Interviewer: The target is an antibiotic biosynthesis monooxygenase from Streptomyces.

Its sequence is: MSLQIVRFSAAVDSAAELRDCLTSVFTALEAASTTGLAYTAYASESGTDFILALELTAPTTNPLLALPEAQRRRDAISRAAGGLIAPTPEPFTIVGSYTS

The starting minibinder is: SNNMSFEELVAEAKEAQARINAWYDGGKVPLREVFDLWADLKEIKEELKNFLEAKDPEEKREARRRIVAKIRSLKKKIEALE

Predicted starting complex, target first:
């Protein structure tokens, strides 16, 4: 199991497009009944700061990449983040979790 | 031989990112190695920022030198994985 986190601030003018692209990813995951991952997208209350968290069951395969929506999401992230170099995933270890 | 403009350095970093992303997408390189390469790219990203923000010409020159060295090192690592 691996956890990857992408964090970035989005330009205000691009944040809505990014959210639409992300929504399309979640719709596509549902329609395809995709397995082998847990994917969560968070936005700050201001709507401009994003955290994208991807857990993979298998360390070598990313099922998201089978979806055209995931490629559009990558492009939308690059546009919204606006930096010289697009944001990249960073590996994380889960320290703990609690669900009631 | 190292007369690359800032824009050319950015383009080199983007090209390296595209190559690393292709390996991530293809799944043929272990994720640990992909993450290590992305970490190197992150260092380049920070030095590009340092170059833009530096007001002292000597600081800009030093940042530029570090960017060139880091890009060359990254490209060497990428070639070694082929």
């Amino acid at each position: 199991m691996s956890l990857q986190i992408v964090r970035f601030s989005a330009a205000v003018d691009s944040a809505a497009e990014l959210r639409d692209c992300l929504t399309s990813v979640f719709t596509a995951l549902e329609a395809a009944s995709t397995t082998g991952l847990a994917y969560t997208a968070y936005a700050s209350e201001s709507g401009t700061d994003f955290i994208l968290a991807l857990e993979l069951t298998a360390p070598t395969t990313n099922p998201l990449l089978a979806l055209p929506e995931a490629q559009r999401r990558r492009d939308a992230i690059s546009r919204a983040a606006g930096g010289l170099i697009a944001p990249t995933p960073e590996p994380f270890t889960i320290v703990g979790s609690y669900t009631s | 031989s190292n007369n690359m403009s800032f824009e050319e350095l950015v383009a080199e970093a983007k090209e390296a990112q595209a190559r690393i992303n292709a390996w991530y997408d293809g799944g043929k390189v272990p994720l640990r190695e992909v993450f290590d390469l992305w970490a190197d790219l992150k260092e380049i990203k920070e030095e590009l920022k340092n170059f833009l923000e530096a007001k002292d010409p000597e600081e800009k020159r030093e940042a530029r030198r570090r960017i060139v060295a880091k890009i060359r090192s990254l490209k060497k690592k990428i070639e070694a994985l082929e």

Designer: All structures and changes in binding here come from prediction, not measurement.

Interviewer: What does Asp25Asn, in the binder's first helix, do?

Designer: It ranks worse than the starting design. Asp25 rests against the target's Leu65 and forms a salt bridge with its Arg74. Asparagine is similar in size but neutral, so losing the charge pairing is a likely cause, though the mutant cannot be placed reliably on the target.

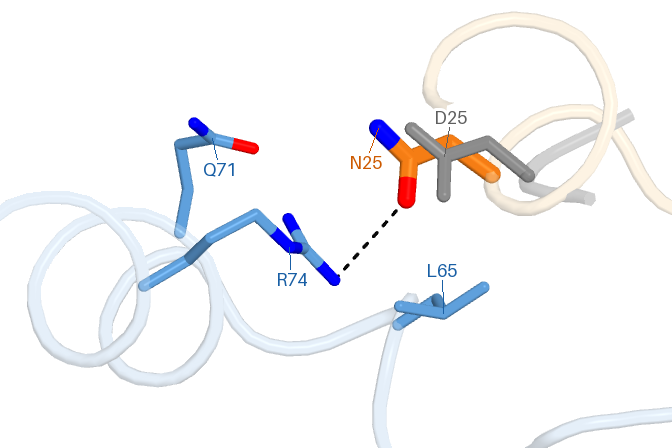
Asp25Asn, with the old side chain in gray, the new one in orange, and target Leu65, Gln71 and Arg74 in blue. Each close-up shows one of several predicted models, with close polar atoms joined by dashes; the text follows the consensus of the predictions, so the two can differ.

Interviewer: And Gln17His, on the same helix?

Designer: The ranking is about level, so glutamine stays. Gln17 hydrogen-bonds to the backbone of target Ala86, whereas histidine lies against target Ile85, Ala86 and Thr88. The added packing may make up for the missing bond.

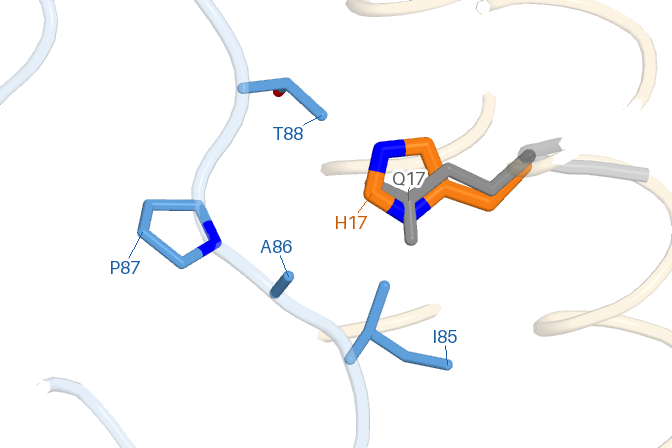
Gln17His beside the target stretch from Ile85 to Thr88.

Interviewer: How does Ala13Trp fare?

Designer: It is far inferior by the score. Ala13, in the first helix, sets its methyl group against target Ile85. There may be no room for a large indole ring, but the mutant's placement is too uncertain to confirm a clash.

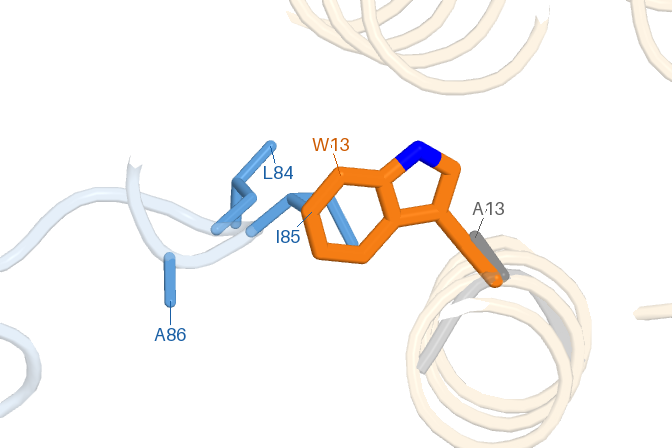
Ala13Trp laid onto the starting design's pose, with target Leu84, Ile85 and Ala86.

Interviewer: What about Trp38Pro, in the second helix?

Designer: The modelled interface deteriorates sharply. Trp38 covers target Thr88 and Pro89, and with proline no dependable binding arrangement emerges. Proline removes the broad aromatic surface and lacks the backbone NH that a helix uses for hydrogen bonding, so either effect could contribute.

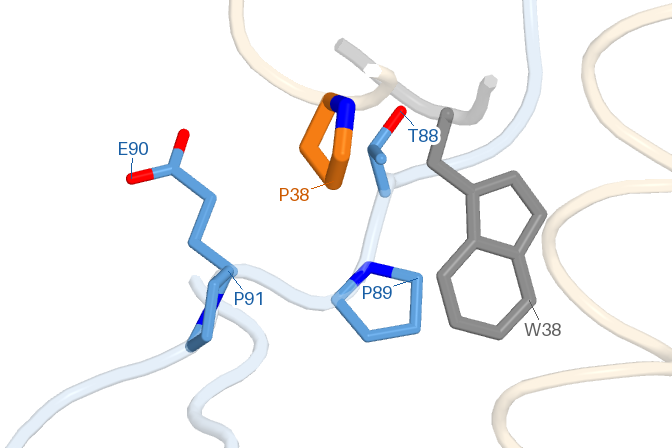
Trp38Pro with target Thr88, Pro89, Glu90 and Pro91.

Interviewer: What happens with Lys42Arg, a turn further along?

Designer: It ranks better and becomes the working design. Lys42 forms a salt bridge with target Glu90. Arginine instead leans against that glutamate and hydrogen-bonds to target Thr88 and the backbone of Pro89. Its flat guanidinium group spreads several donors over a wider area, which seems to suit this stretch better than lysine's single amine.

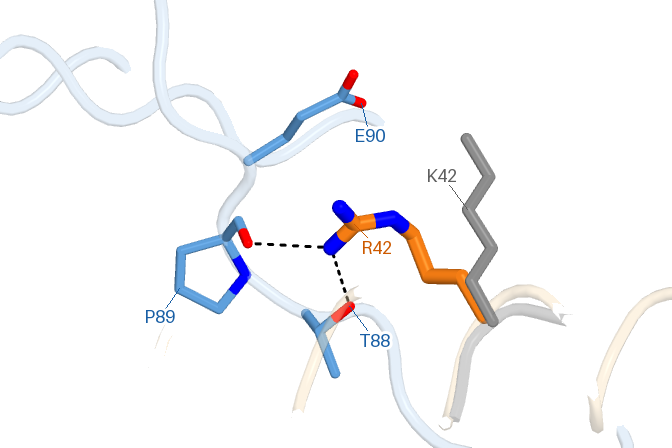
Lys42Arg with target Thr88, Pro89 and Glu90.

Interviewer: And Arg42Ile, from there?

Designer: That mutant is inferior to the working design by the score. Isoleucine touches target Thr88 and Glu90, but its hydrocarbon side chain cannot make arginine's hydrogen bonds. Binder Lys45 also loses a bond to the backbone of target Ile85. Packing alone appears to be a poor substitute here.

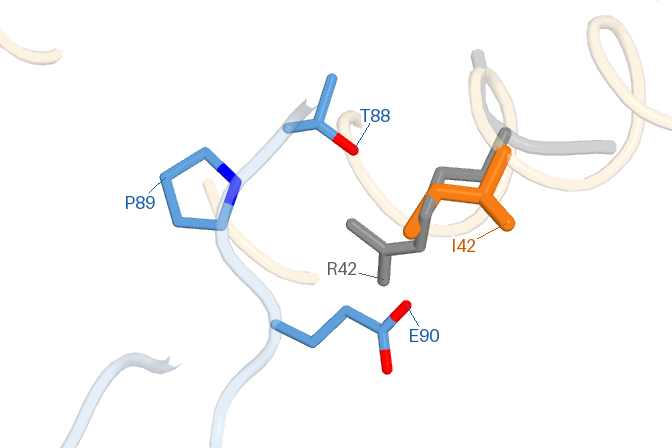
Arg42Ile beside target Thr88, Pro89 and Glu90.

Interviewer: How does Asp25Tyr compare?

Designer: It ranks worse. Tyrosine lies against target Leu65 and Arg74, but the salt bridge is gone, and neighbouring binder Tyr24 loses its packing against target Gln4 and Asn62. As with asparagine, the missing negative charge is a plausible reason.

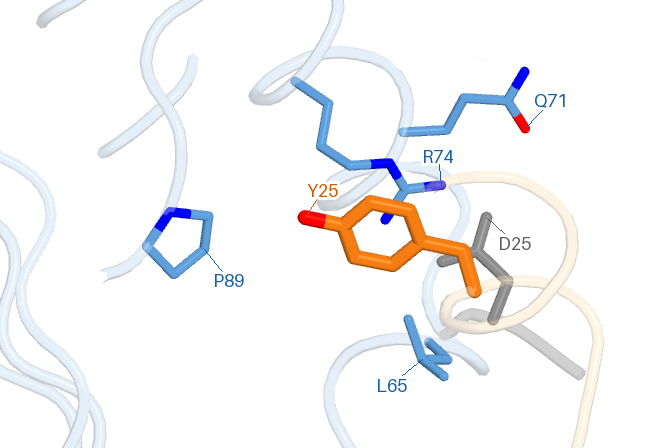
Asp25Tyr among target Leu65, Gln71, Arg74 and Pro89.

Interviewer: What comes of Ala13Glu?

Designer: It ranks far worse, and its position on the target is uncertain. Glutamate would bring extra length and a charge to where alanine meets the nonpolar Ile85 of the target. Taken with the tryptophan result, this suggests a spot that suits a small side chain.

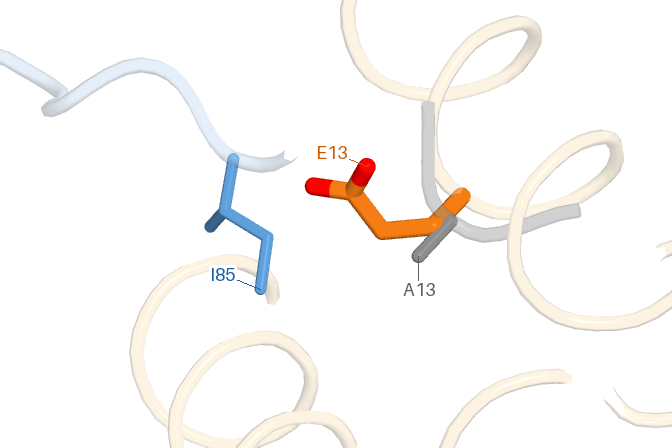
Ala13Glu next to target Ile85.

Interviewer: And Tyr24Ser, in the first helix?

Designer: The modelled interface deteriorates. Tyr24 both packs against and hydrogen-bonds to target Gln4 and Asn62. Serine also has a hydroxyl, but is apparently too short to reach them and only grazes target Leu65. A new contact between binder Asn21 and target Arg74 does not make up the difference.

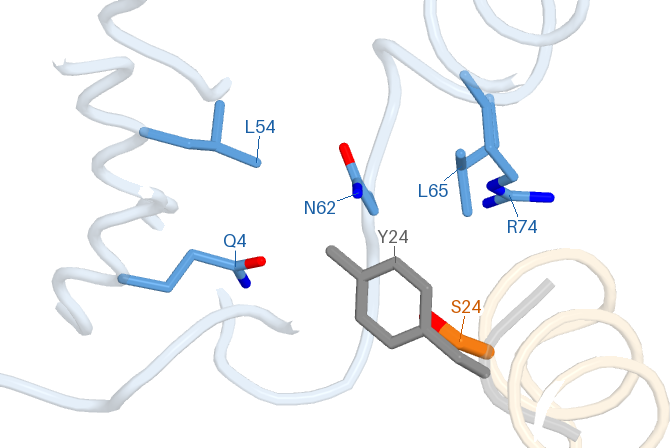
Tyr24Ser with target Gln4, Asn62, Leu65 and Arg74.

Interviewer: Where does Asp25Arg land?

Designer: It is inferior by the score. Arginine still contacts target Leu65 and Arg74, but puts a positive charge beside Arg74 where aspartate offers a negative one. Binder Tyr24 again loses its packing against target Gln4 and Asn62. Repulsion may add to the cost, although what the three replacements share is removal of the acid.

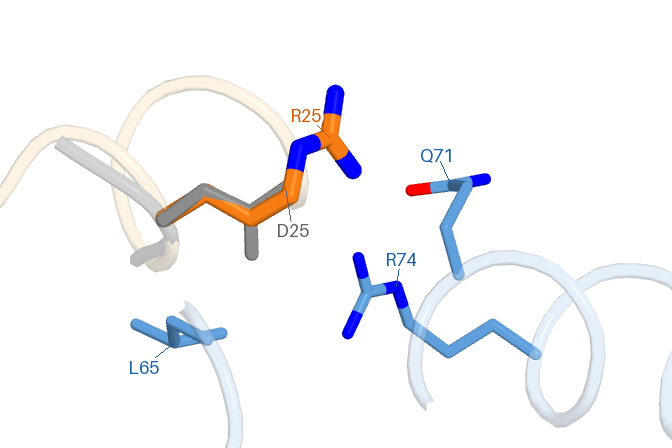
Asp25Arg near target Leu65, Gln71 and Arg74.

Interviewer: What does Val10Gln do, earlier in that helix?

Designer: The modelled interface improves, and the swap joins Lys42Arg in the working design. Valine only brushes target Leu84 and Ile85. Glutamine settles against Leu84 and hydrogen-bonds to its backbone. Its longer reach and amide tip probably let it use the polar main chain that even a greasy loop exposes.

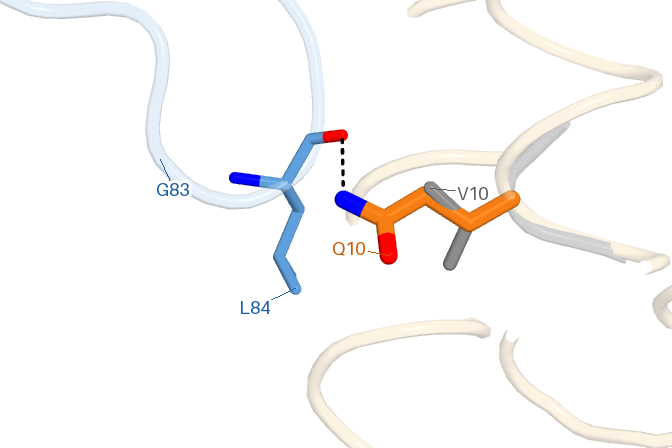
Val10Gln beside target Gly83 and Leu84.

Interviewer: How about Lys14Arg/Trp23Leu/Trp38Tyr together?

Designer: This mutant is far superior by the score, and all three swaps are carried forward. In the first helix, Lys14 hardly reaches target Leu84 and Ile85, while arginine hydrogen-bonds to the backbone of target Gly83 and Leu84. Binder position 23 has no lasting target contact with either side chain. Tyr38 covers target Thr88 and Pro89, as tryptophan does.

Elsewhere, binder Gln17 gains packing against target Ala86, the backbone of binder Gly27 bonds to target Thr60, and binder Leu31 forms a backbone-to-backbone hydrogen bond with target Pro59. Binder Lys45 loses its bond to target Ile85. Arg14 is a tempting explanation, but no single swap can take the credit when they arrive together.

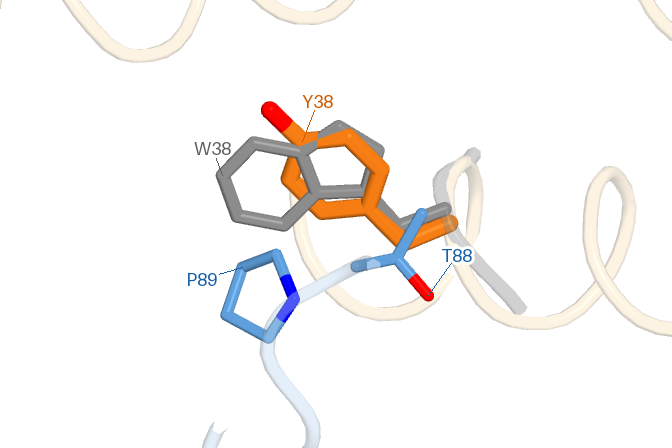
Trp38Tyr with target Thr88 and Pro89.

Interviewer: What follows from Tyr38Ala?

Designer: It ranks far worse than the new working design. Alanine keeps contact with target Thr88 but loses Pro89, and binder Gly27 and Leu31 both let go of target Thr60. Some contacts appear: binder Ala13 and Leu48 meet target Ile85, and binder Arg42 forms a salt bridge with target Glu90. They do not compensate, which suggests that the ring helps seat the binder as a whole.

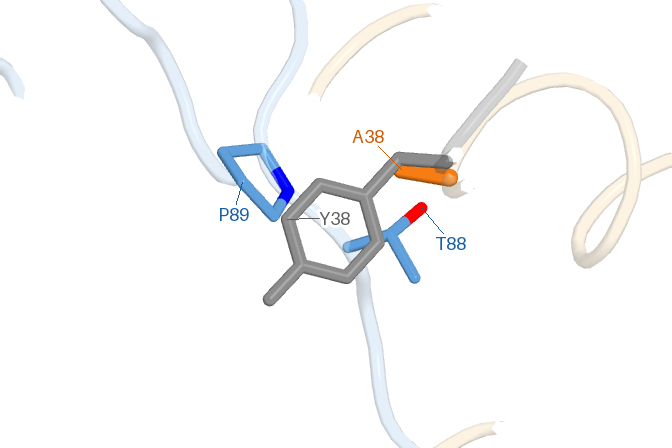
Tyr38Ala beside target Thr88 and Pro89.

Interviewer: And the combination Gln17Ile/Tyr24His/Arg42Leu?

Designer: The modelled interface deteriorates. Ile17 trades the bond to the backbone of target Ala86 for contact with target Ile85 and Thr88. His24 holds on to target Asn62 and Leu65 but loses Gln4. Leu42 touches target Glu90 without arginine's hydrogen bonds.

Binder Arg14 also loses its bonds to the target backbone, and binder Asp25 leaves target Leu65, although binder Leu31 and Phe35 gain packing. Exchanging hydrogen bonds for nonpolar contact seems unfavorable overall, but the cost cannot be divided among the swaps.

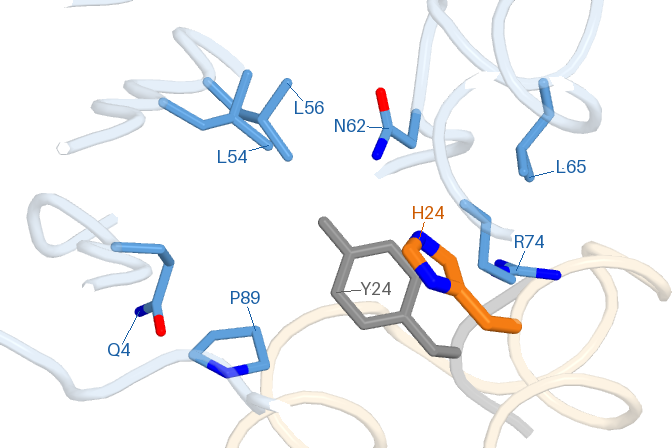
Tyr24His among target residues including Gln4, Asn62 and Leu65.

Interviewer: How does Arg42His fare?

Designer: By the score it is inferior. Histidine makes no persistent target contact, giving up arginine's hold on target Thr88, Pro89 and Glu90, though binder Ala13 and Leu48 gain contact with target Ile85. Shorter and mostly neutral, histidine probably cannot deliver donors to the same places.

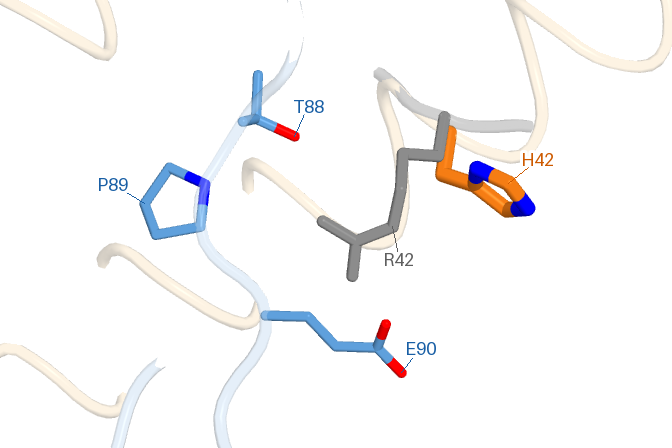
Arg42His with target Thr88, Pro89 and Glu90.

Interviewer: What about Tyr24Gln/Gly27Gln/Leu41Trp?

Designer: That mutant ranks far worse. Gln24 makes only glancing contacts in place of tyrosine's bonds to target Gln4 and Asn62. In the loop between the binder's first two helices, Gln27 bonds to the backbone of target Asn62 and touches target Leu65, replacing glycine's bond to target Thr60. In the second helix, Trp41 keeps leucine's contact with target Ile85 and adds Thr88.

Binder Leu31 loses its bond to target Pro59 and its contact with Thr60, and binder Gln17 no longer packs against target Ala86. Removing Tyr24 may well contribute, given the serine result, but the other swaps could matter too.

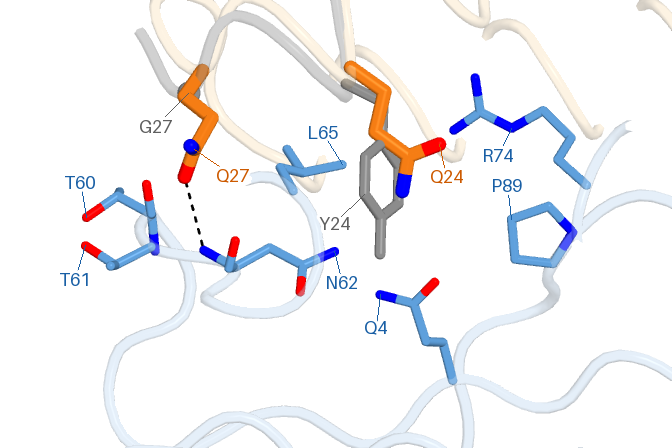
Tyr24Gln/Gly27Gln with target residues including Gln4, Thr60, Asn62 and Leu65.

Interviewer: Where does Gln10Val/Gln17His/Gly27Pro land?

Designer: It ranks about the same, and the working design stays as it is. Val10 gives up the bond to target Leu84, His17 lies against target Ala86 and Thr88 without glutamine's bond, and Pro27, having no backbone NH, loses touch with the target. Binder Leu31 also loses its bond to target Pro59 and its contact with Thr60. In return, binder Lys45 bonds to the backbone of target Ile85, which binder Leu48 now touches. The contacts do not readily explain why those losses cost so little.

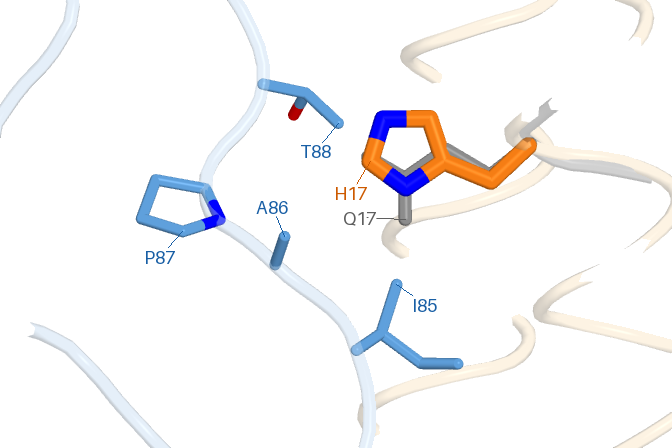
Gln17His alongside target Ile85, Ala86, Pro87 and Thr88.

Interviewer: And Tyr24Phe?

Designer: The modelled interface deteriorates greatly. Phenylalanine lacks only tyrosine's hydroxyl and still touches target Gln4, but the hydrogen bonds to target Gln4 and Asn62 disappear, along with the packing against Asn62 and Leu65. Binder Leu31 loses its bond to target Pro59 and its contact with Thr60 as well. The hydroxyl seems to hold the ring in place, and perhaps the nearby binder loop with it.

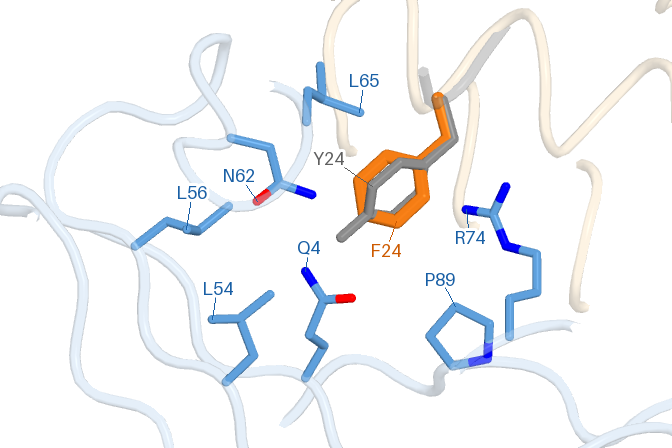
Tyr24Phe with target residues including Gln4, Asn62 and Leu65.

Interviewer: Which design comes out best overall?

Designer: The one carrying Val10Gln/Lys14Arg/Trp23Leu/Trp38Tyr/Lys42Arg. It ranks far better than the start, and its interface is predicted with confidence.

Its sequence is: SNNMSFEELQAEAREAQARINALYDGGKVPLREVFDLYADLREIKEELKNFLEAKDPEEKREARRRIVAKIRSLKKKIEALE

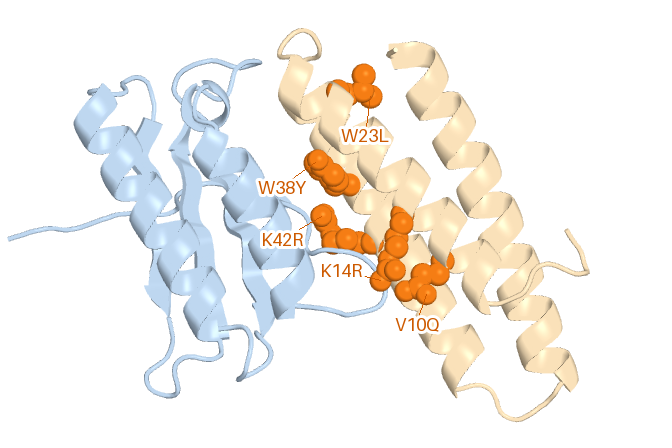
The whole final complex, with the target in pale blue, the binder in pale orange and the side chains that differ from the start as orange spheres.

Interviewer: So what does this target want from a binder?

Designer: The predictions favor long hydrogen-bond donors that reach the backbone of the target loop from Gly83 to Pro89. On the binder, these are Gln10, Arg14, Gln17 and Arg42. Gln10 and Arg42 each help as single swaps, Arg14 is supported only as part of a combination, and position 17 tolerates histidine. Binder Leu41, Lys45 and Leu52 add packing against that loop's Leu84 and Ile85.

They also favor an aromatic ring at binder position 38, over target Thr88 and Pro89, with binder Phe35 alongside. Binder position 24 does best as tyrosine, whose ring carries a hydroxyl out to target Gln4 and Asn62, and position 25 as aspartate, facing target Arg74. Binder Gly27 and Leu31 add backbone bonds to target Thr60 and Pro59, though one combination loses these without a clear penalty.

The changes to avoid, by these predictions, are bulk or charge at binder position 13, loss of either reach or hydroxyl at 24, removal of the acid at 25, alanine or proline at 38, and shorter or nonpolar side chains at 42.